# Side-chain changes in a nanobody directed at acylphosphatase

This site on acylphosphatase (acyP) from Lacticaseibacillus paracasei poses a mixed chemical problem. A glycine-rich loop offers mostly backbone, while the neighboring helix and a second loop display charged, aliphatic and aromatic side chains. A binder has to cover the nonpolar surface without burying polar groups that lack partners.

Target sequence: MVKLAKQIVVRGRVQGVGFRWATKMIADNLDISGTIENRSDGSVFIQAAGEPLNLAKFVAKVKAGPNPYANVSTYEEQPLEDVPNFRGFQVTG

Starting nanobody sequence: QVQLVESGGGVVQPGRSLRLSCAASGFTFSRTDMGWYRQAPGKQRELVAGISDSGGYTYYADSVKGRFTISRDNSKNTMYLQMNSLKPEDTAVYYCAKDLYTPERGYMDVWGQGTQVTVSS

This is the structural model for those sequences.
């Protein structure tokens, strides 16, 4: 079974709108592990790992905005080759 | 134990101002996004304003943009909502909220007791 991992940066109306916790609920439902944090430049940084289909569903929900108040205007991702040992999906910062 | 205590509500005439405060305890306030929700009679609770953990990024509902200002003082574990140019449609109970809007029953919604704002017509 192949697990994929991605590093994701999103920008837009993504801080102060409940983005991180809405994203954690999606991740937990899809069995995605990783981390999510607010960055000082207003972006949100995500590390996400899981089975390919579930990770694709996670990405789609993140891009669409994980709650009604969030708006993702830019989305960037890269593969992660050296993935930390994630314990579930955690809000880290 | 998480506690959120709202204050500053009251009855005011249209065009006047109020400042709401939310005193928070029981969690790491400085690492937590915060928000103000309001609920008018017969309506669903709506997010009025949100503020990032650092205070550097804010959100406002369209109905309050330019009139309301959210702020926080992380050294005092306190969030504020300055409400200027109040209108009758701003009449509601205002709630301070930790972390987030959540649409599902199973996620914890931690709210204060609320503070009533009434803008008399």
């Amino acid at each position: 079974m192949v697990k994929l991992a991605k590093q994701i940066v999103v920008r837009g109306r993504v801080q102060g709108v409940g983005f991180r916790w809405a994203t954690k609920m999606i991740a937990d439902n899809l069995d995605i592990s990783g981390t999510i944090e607010n960055r000082s430049d207003g972006s949100v940084f995500i590390q996400a790992a899981g089975e390919p289909l579930n990770l694709a569903k996670f990405v789609a929900k993140v891009k669409a905005g994980p709650n009604p108040y969030a708006n993702v205007s830019t989305y960037e991702e890269q593969p992660l080759e050296d993935v930390p040992n994630f314990r579930g999906f955690q809000v880290t910062g | 134990q998480v506690q959120l205590v709202e204050s500053g509500g009251g009855v005011v005439q249209p065009g006047r101002s109020l400042r709401l405060s939310c005193a928070a305890s029981g969690f790491t306030f400085s690492r937590t996004d915060m928000g103000w929700y309001r609920q008018a009679p017969g309506k669903q609770r709506e997010l009025v304003a949100g503020i990032s953990d650092s205070g550097g990024y804010t959100y406002y509902a369209d109905s309050v943009k330019g009139r309301f200002t959210i702020s926080r003082d992380n050294s005092k574990n306190t969030m504020y909502l300055q409400m200027n140019s109040l209108k009758p449609e701003d009449t509601a109970v205002y709630y301070c909220a930790k972390d987030l809007y959540t649409p599902e029953r199973g996620y914890m919604d931690v709210w204060g007791q609320g503070t009533q704002v009434t803008v008399s017509s």

All structures and outcomes here are computed, so each verdict reflects a prediction and not a measured affinity. Residues are numbered sequentially along each chain, without an antibody numbering scheme.

## Asp99 to Tyr

In CDR3 of the starting design, Asp99 lies against target Trp21. The variant with tyrosine here ranks worse, and the start remains the incumbent. No reliable pose emerges, so crowding by the larger ring is only a possible explanation.

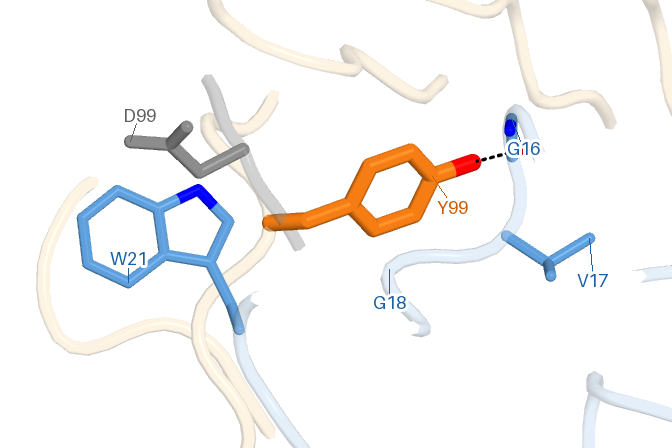
Asp99 to Tyr near target Gly16, Val17, Gly18 and Trp21, with the old side chain gray, the new one orange and target residues blue. In every panel, a dashed line is a polar contact in that particular model; the text counts only contacts that most of the models share.

## Arg105 to Ala

Arg105, also in CDR3, has no consistent contact with the target. Shortening it to alanine leaves predicted binding essentially unchanged, and the change is not kept. Ala105 just grazes target Met25, while contacts elsewhere are both gained and lost. The arginine side chain appears dispensable.

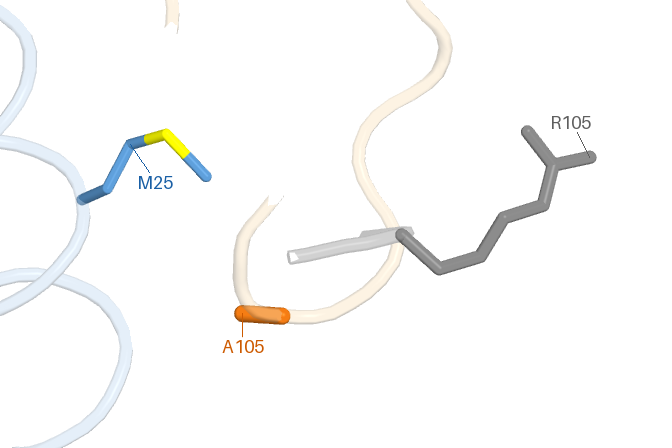
Arg105 to Ala near target Met25, with the old binder superimposed on the new pose.

## Arg105 to Pro

Proline replaces the same unengaged arginine. This variant ranks slightly better and becomes the incumbent. Pro105 makes no consistent target contact either, so the contacts do not explain the gain. Its ring restricts the backbone and may steady the CDR3 loop.

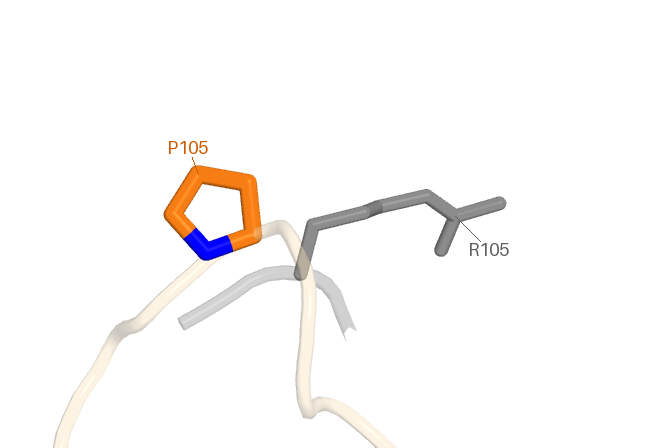
Arg105 to Pro, with no target residue near enough to be drawn.

## Gly50 to Asn

Gly50 in CDR2 only brushes target Gly16. An asparagine here is strongly disfavored by the calculation, and the incumbent stands. The variant cannot be placed reliably; the amide side chain may need more room than the target loop leaves.

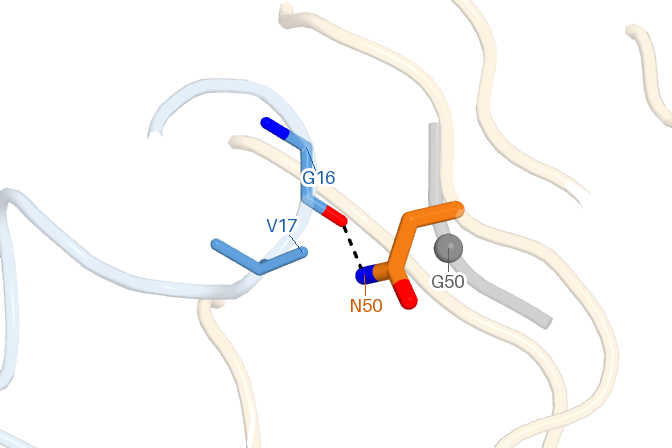
Gly50 to Asn beside target Gly16 and Val17.

## Gly50 to His

The same binder glycine, at the edge of contact with target Gly16, becomes histidine. Predicted binding is greatly reduced, so glycine stays. Again there is no dependable pose, consistent with a space too tight for an imidazole ring.

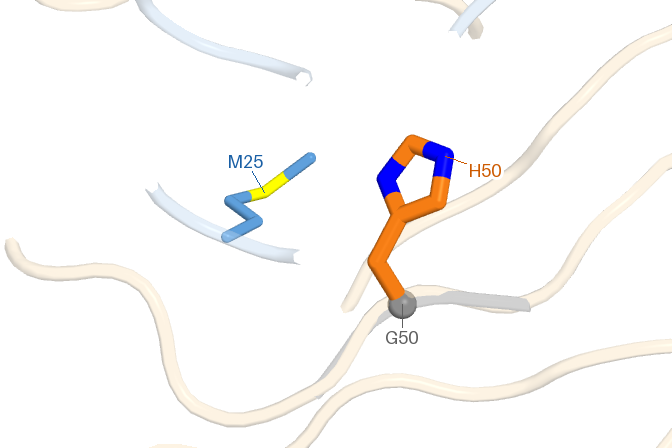
Gly50 to His with target Met25 drawn and the old binder overlaid on the new pose.

## Arg31 to Thr

Arg31 in CDR1 hydrogen-bonds through its backbone to target Arg20 and also bonds to the backbone of target Thr92. Threonine here is predicted to be neutral and is not adopted. Thr31 keeps the backbone bond, which needs no particular side chain, and loses the Thr92 bond. That bond may matter little, or reshuffled contacts elsewhere may offset its loss.

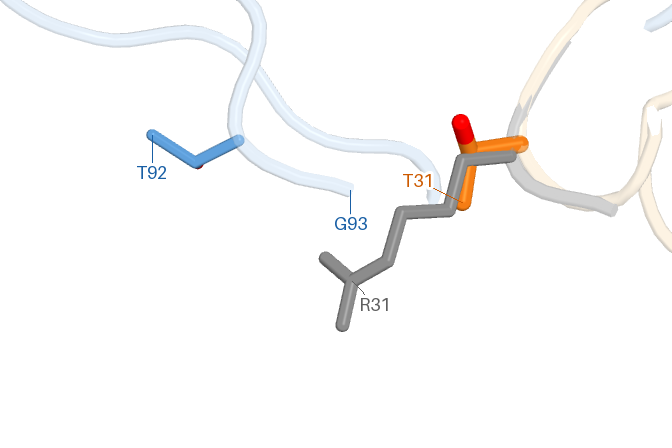
Arg31 to Thr near target Thr92 and Gly93.

## Gly50 to Ser

Serine now replaces binder Gly50, whose only contact is a faint one with target Gly16. The variant ranks far better and becomes the incumbent, carrying Ser50 and Pro105.

Ser50 hydrogen-bonds to the backbone of Gly16, and the pose shifts. Binder Asp33 gains a bond to the backbone of target Gly18, and framework Tyr37 gains one to target Tyr69. Some contacts disappear, including the bond from Asp33 to target Asn38. A small hydroxyl probably reaches the loop backbone where asparagine and histidine cannot fit, although the shifted pose may supply part of the benefit.

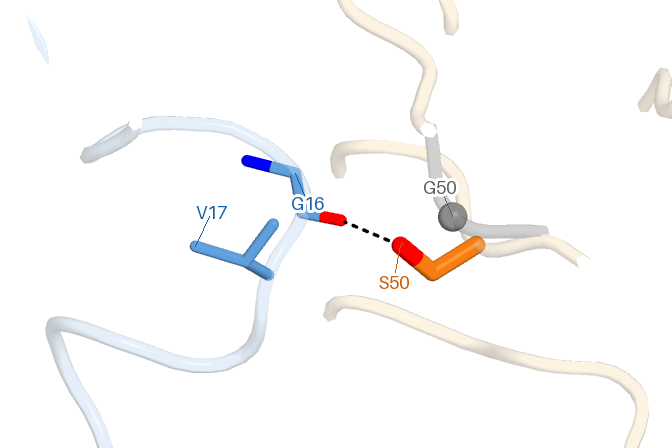
Gly50 to Ser beside target Gly16 and Val17.

## Tyr59 to Asp

Tyr59 in CDR2 rests against target Arg13 and Val17. Changing it to aspartate is expected to hurt badly, and tyrosine is retained. No trustworthy pose results. Aspartate could in principle pair with arginine, but a short carboxylate is probably a poor substitute for a ring that covers valine.

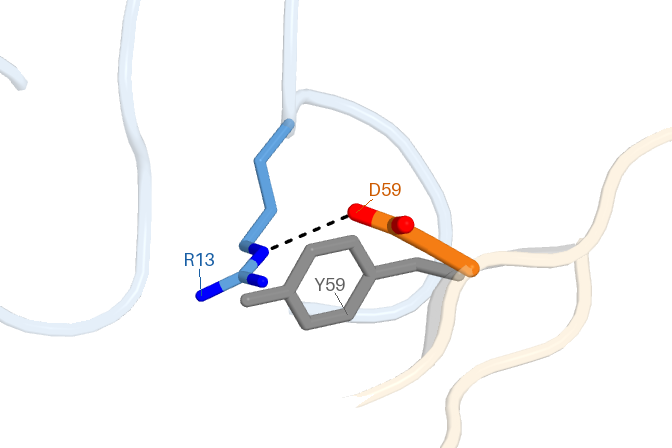
Tyr59 to Asp near target Arg13, with the old binder superimposed on the new pose.

## Asp99 to Ile

Binder Asp99, still against target Trp21, changes to isoleucine. This variant ranks far worse than the incumbent and has no well-defined pose. Since both tyrosine and isoleucine are disfavored, aspartate's compact, polar side chain may help shape CDR3 in a way its target contact does not reveal.

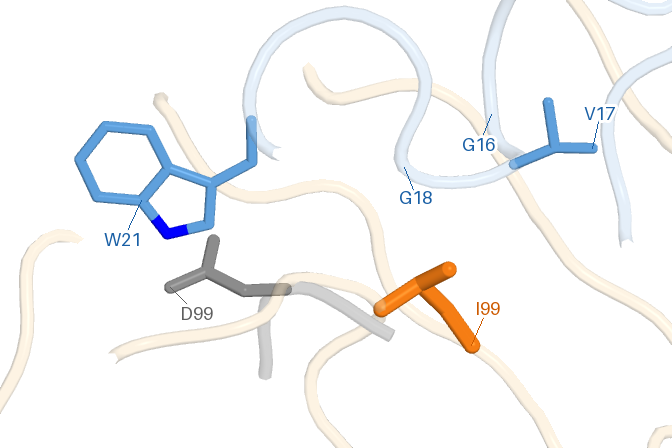
Asp99 to Ile near target Gly16, Val17, Gly18 and Trp21.

## Thr32 to Ile

Thr32 in CDR1 makes no persistent target contact. Isoleucine here is predicted to be strongly deleterious, leaving the incumbent in place. Ile32 does not engage the target either. Despite some new contacts elsewhere, binder Tyr37 loses its hydrogen bond to target Tyr69, and binder Leu100 loses its packing on that ring. The effect is probably indirect, perhaps through altered loop arrangement.

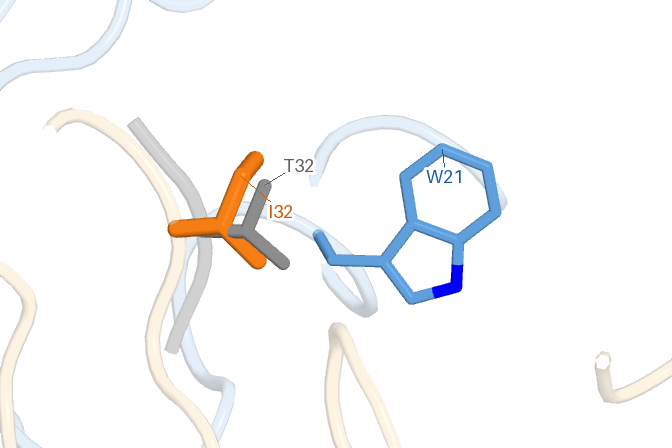
Thr32 to Ile near target Trp21.

## Thr32 to Tyr

Tyrosine takes the place of the same unengaged threonine. Predicted binding is improved, and Tyr32 joins Ser50 and Pro105 in the incumbent. The new ring lies against target Trp21. Reach and aromatic shape likely matter more than hydrophobicity alone, since isoleucine makes no such contact.

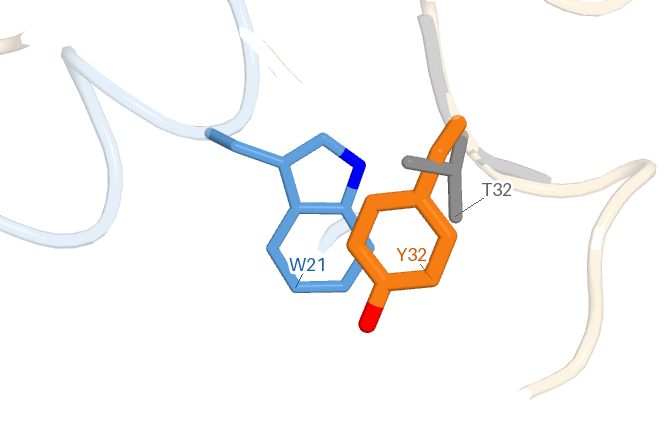
Thr32 to Tyr near target Trp21.

## Glu104 to Val

In the incumbent, Glu104 of CDR3 touches target Met25 and Ile26, hydrogen-bonds to Asn29 and forms a salt bridge with Lys61. The calculation strongly disfavors valine here, so glutamate stays. Val104 contacts Met25 and Asn29 but makes neither polar interaction, and binder Pro105 loses a backbone bond it now has to Asn29. Glutamate's length and charge appear to anchor this stretch of CDR3.

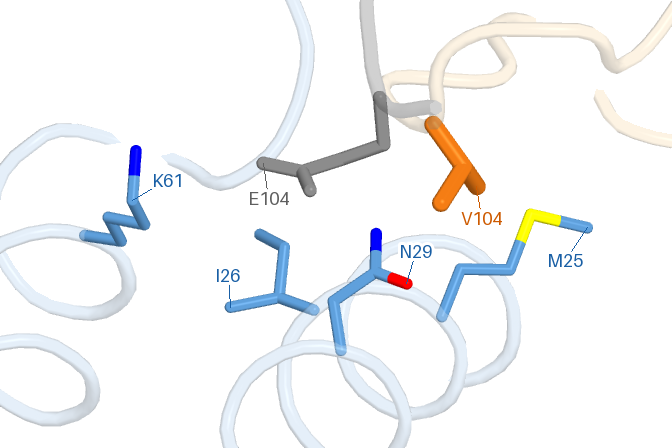
Glu104 to Val among target Met25, Ile26, Asn29 and Lys61.

## Ser50 to Thr

Binder Ser50 hydrogen-bonds to the backbone of target Gly16, and threonine adds one methyl group. The variant ranks worse and is set aside. Thr50 keeps the bond, but binder Tyr57 loses its contacts with target Gly42, and binder Pro103 leaves target Asn67. Even this little extra bulk may disturb how the nanobody sits.

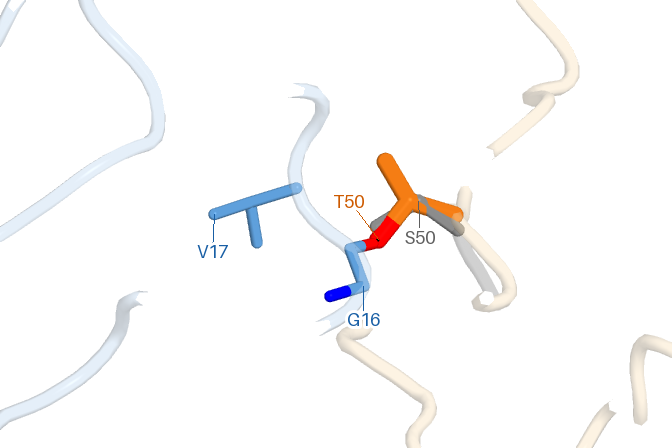
Ser50 to Thr beside target Gly16 and Val17.

## Leu100 to Tyr

Leu100 in CDR3 nestles among target Val17, Gly18 and Tyr69. With tyrosine here, predicted binding is sharply reduced, and the incumbent holds. Tyr100 touches target Gly18, Trp21, Ala22 and Met25 and bonds to the Trp21 backbone. However, it leaves Val17 and Tyr69, and binder Tyr37 also loses Tyr69. The new helix contacts apparently cannot make up for leucine's fit between the two loops.

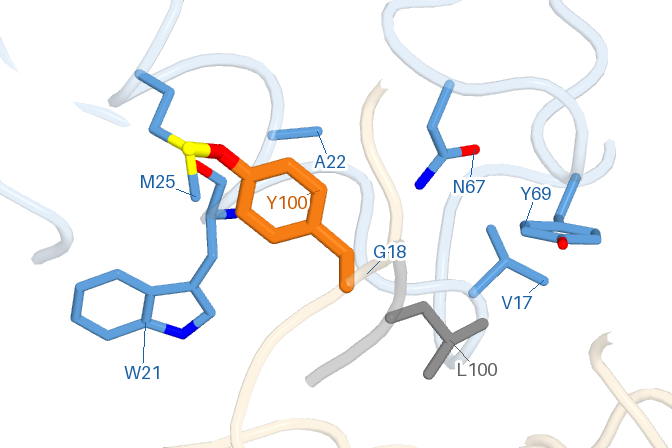
Leu100 to Tyr among target residues including Val17, Gly18, Trp21, Met25 and Tyr69.

## The final design and what the target wants

The best design overall combines Thr32 to Tyr, Gly50 to Ser and Arg105 to Pro. It ranks far better than the start, and its interface is predicted with confidence.

Final sequence: QVQLVESGGGVVQPGRSLRLSCAASGFTFSRYDMGWYRQAPGKQRELVASISDSGGYTYYADSVKGRFTISRDNSKNTMYLQMNSLKPEDTAVYYCAKDLYTPEPGYMDVWGQGTQVTVSS

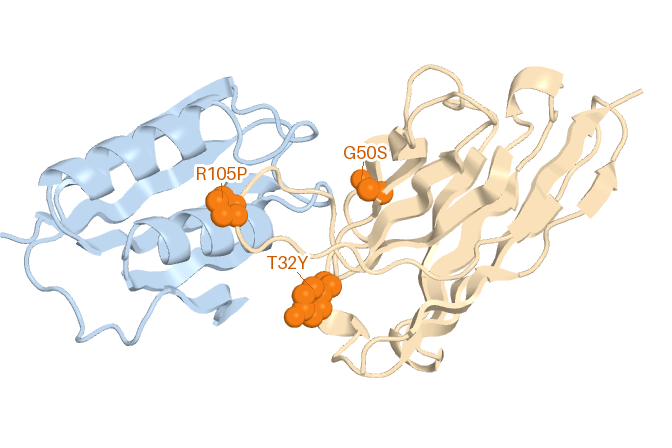
The final complex, with the target pale blue, the binder pale orange and side chains that differ from the start as orange spheres.

Against the target's glycine-rich loop, the predictions favor small polar groups that bond to backbone: serine at binder position 50, alongside Asp33. In the model, binder Asp33 and Asp53 also pair with target Arg20, though neither is varied here.

Around this polar center, the predictions favor well-fitted nonpolar contacts from the binder: Tyr32 on target Trp21, Tyr59 on target Arg13 and Val17, and Leu100 sharing target Tyr69 with framework Tyr37. They also favor keeping Asp99 and the long acidic Glu104, which reaches target Asn29 and Lys61. Binder positions 31 and 105 appear more tolerant, with a slight preference for proline at 105.

The changes to avoid, by these predictions, are side chains larger than serine at 50, isoleucine at 32, aspartate at 59, tyrosine at 100, and hydrophobic replacements for the acids at 99 and 104.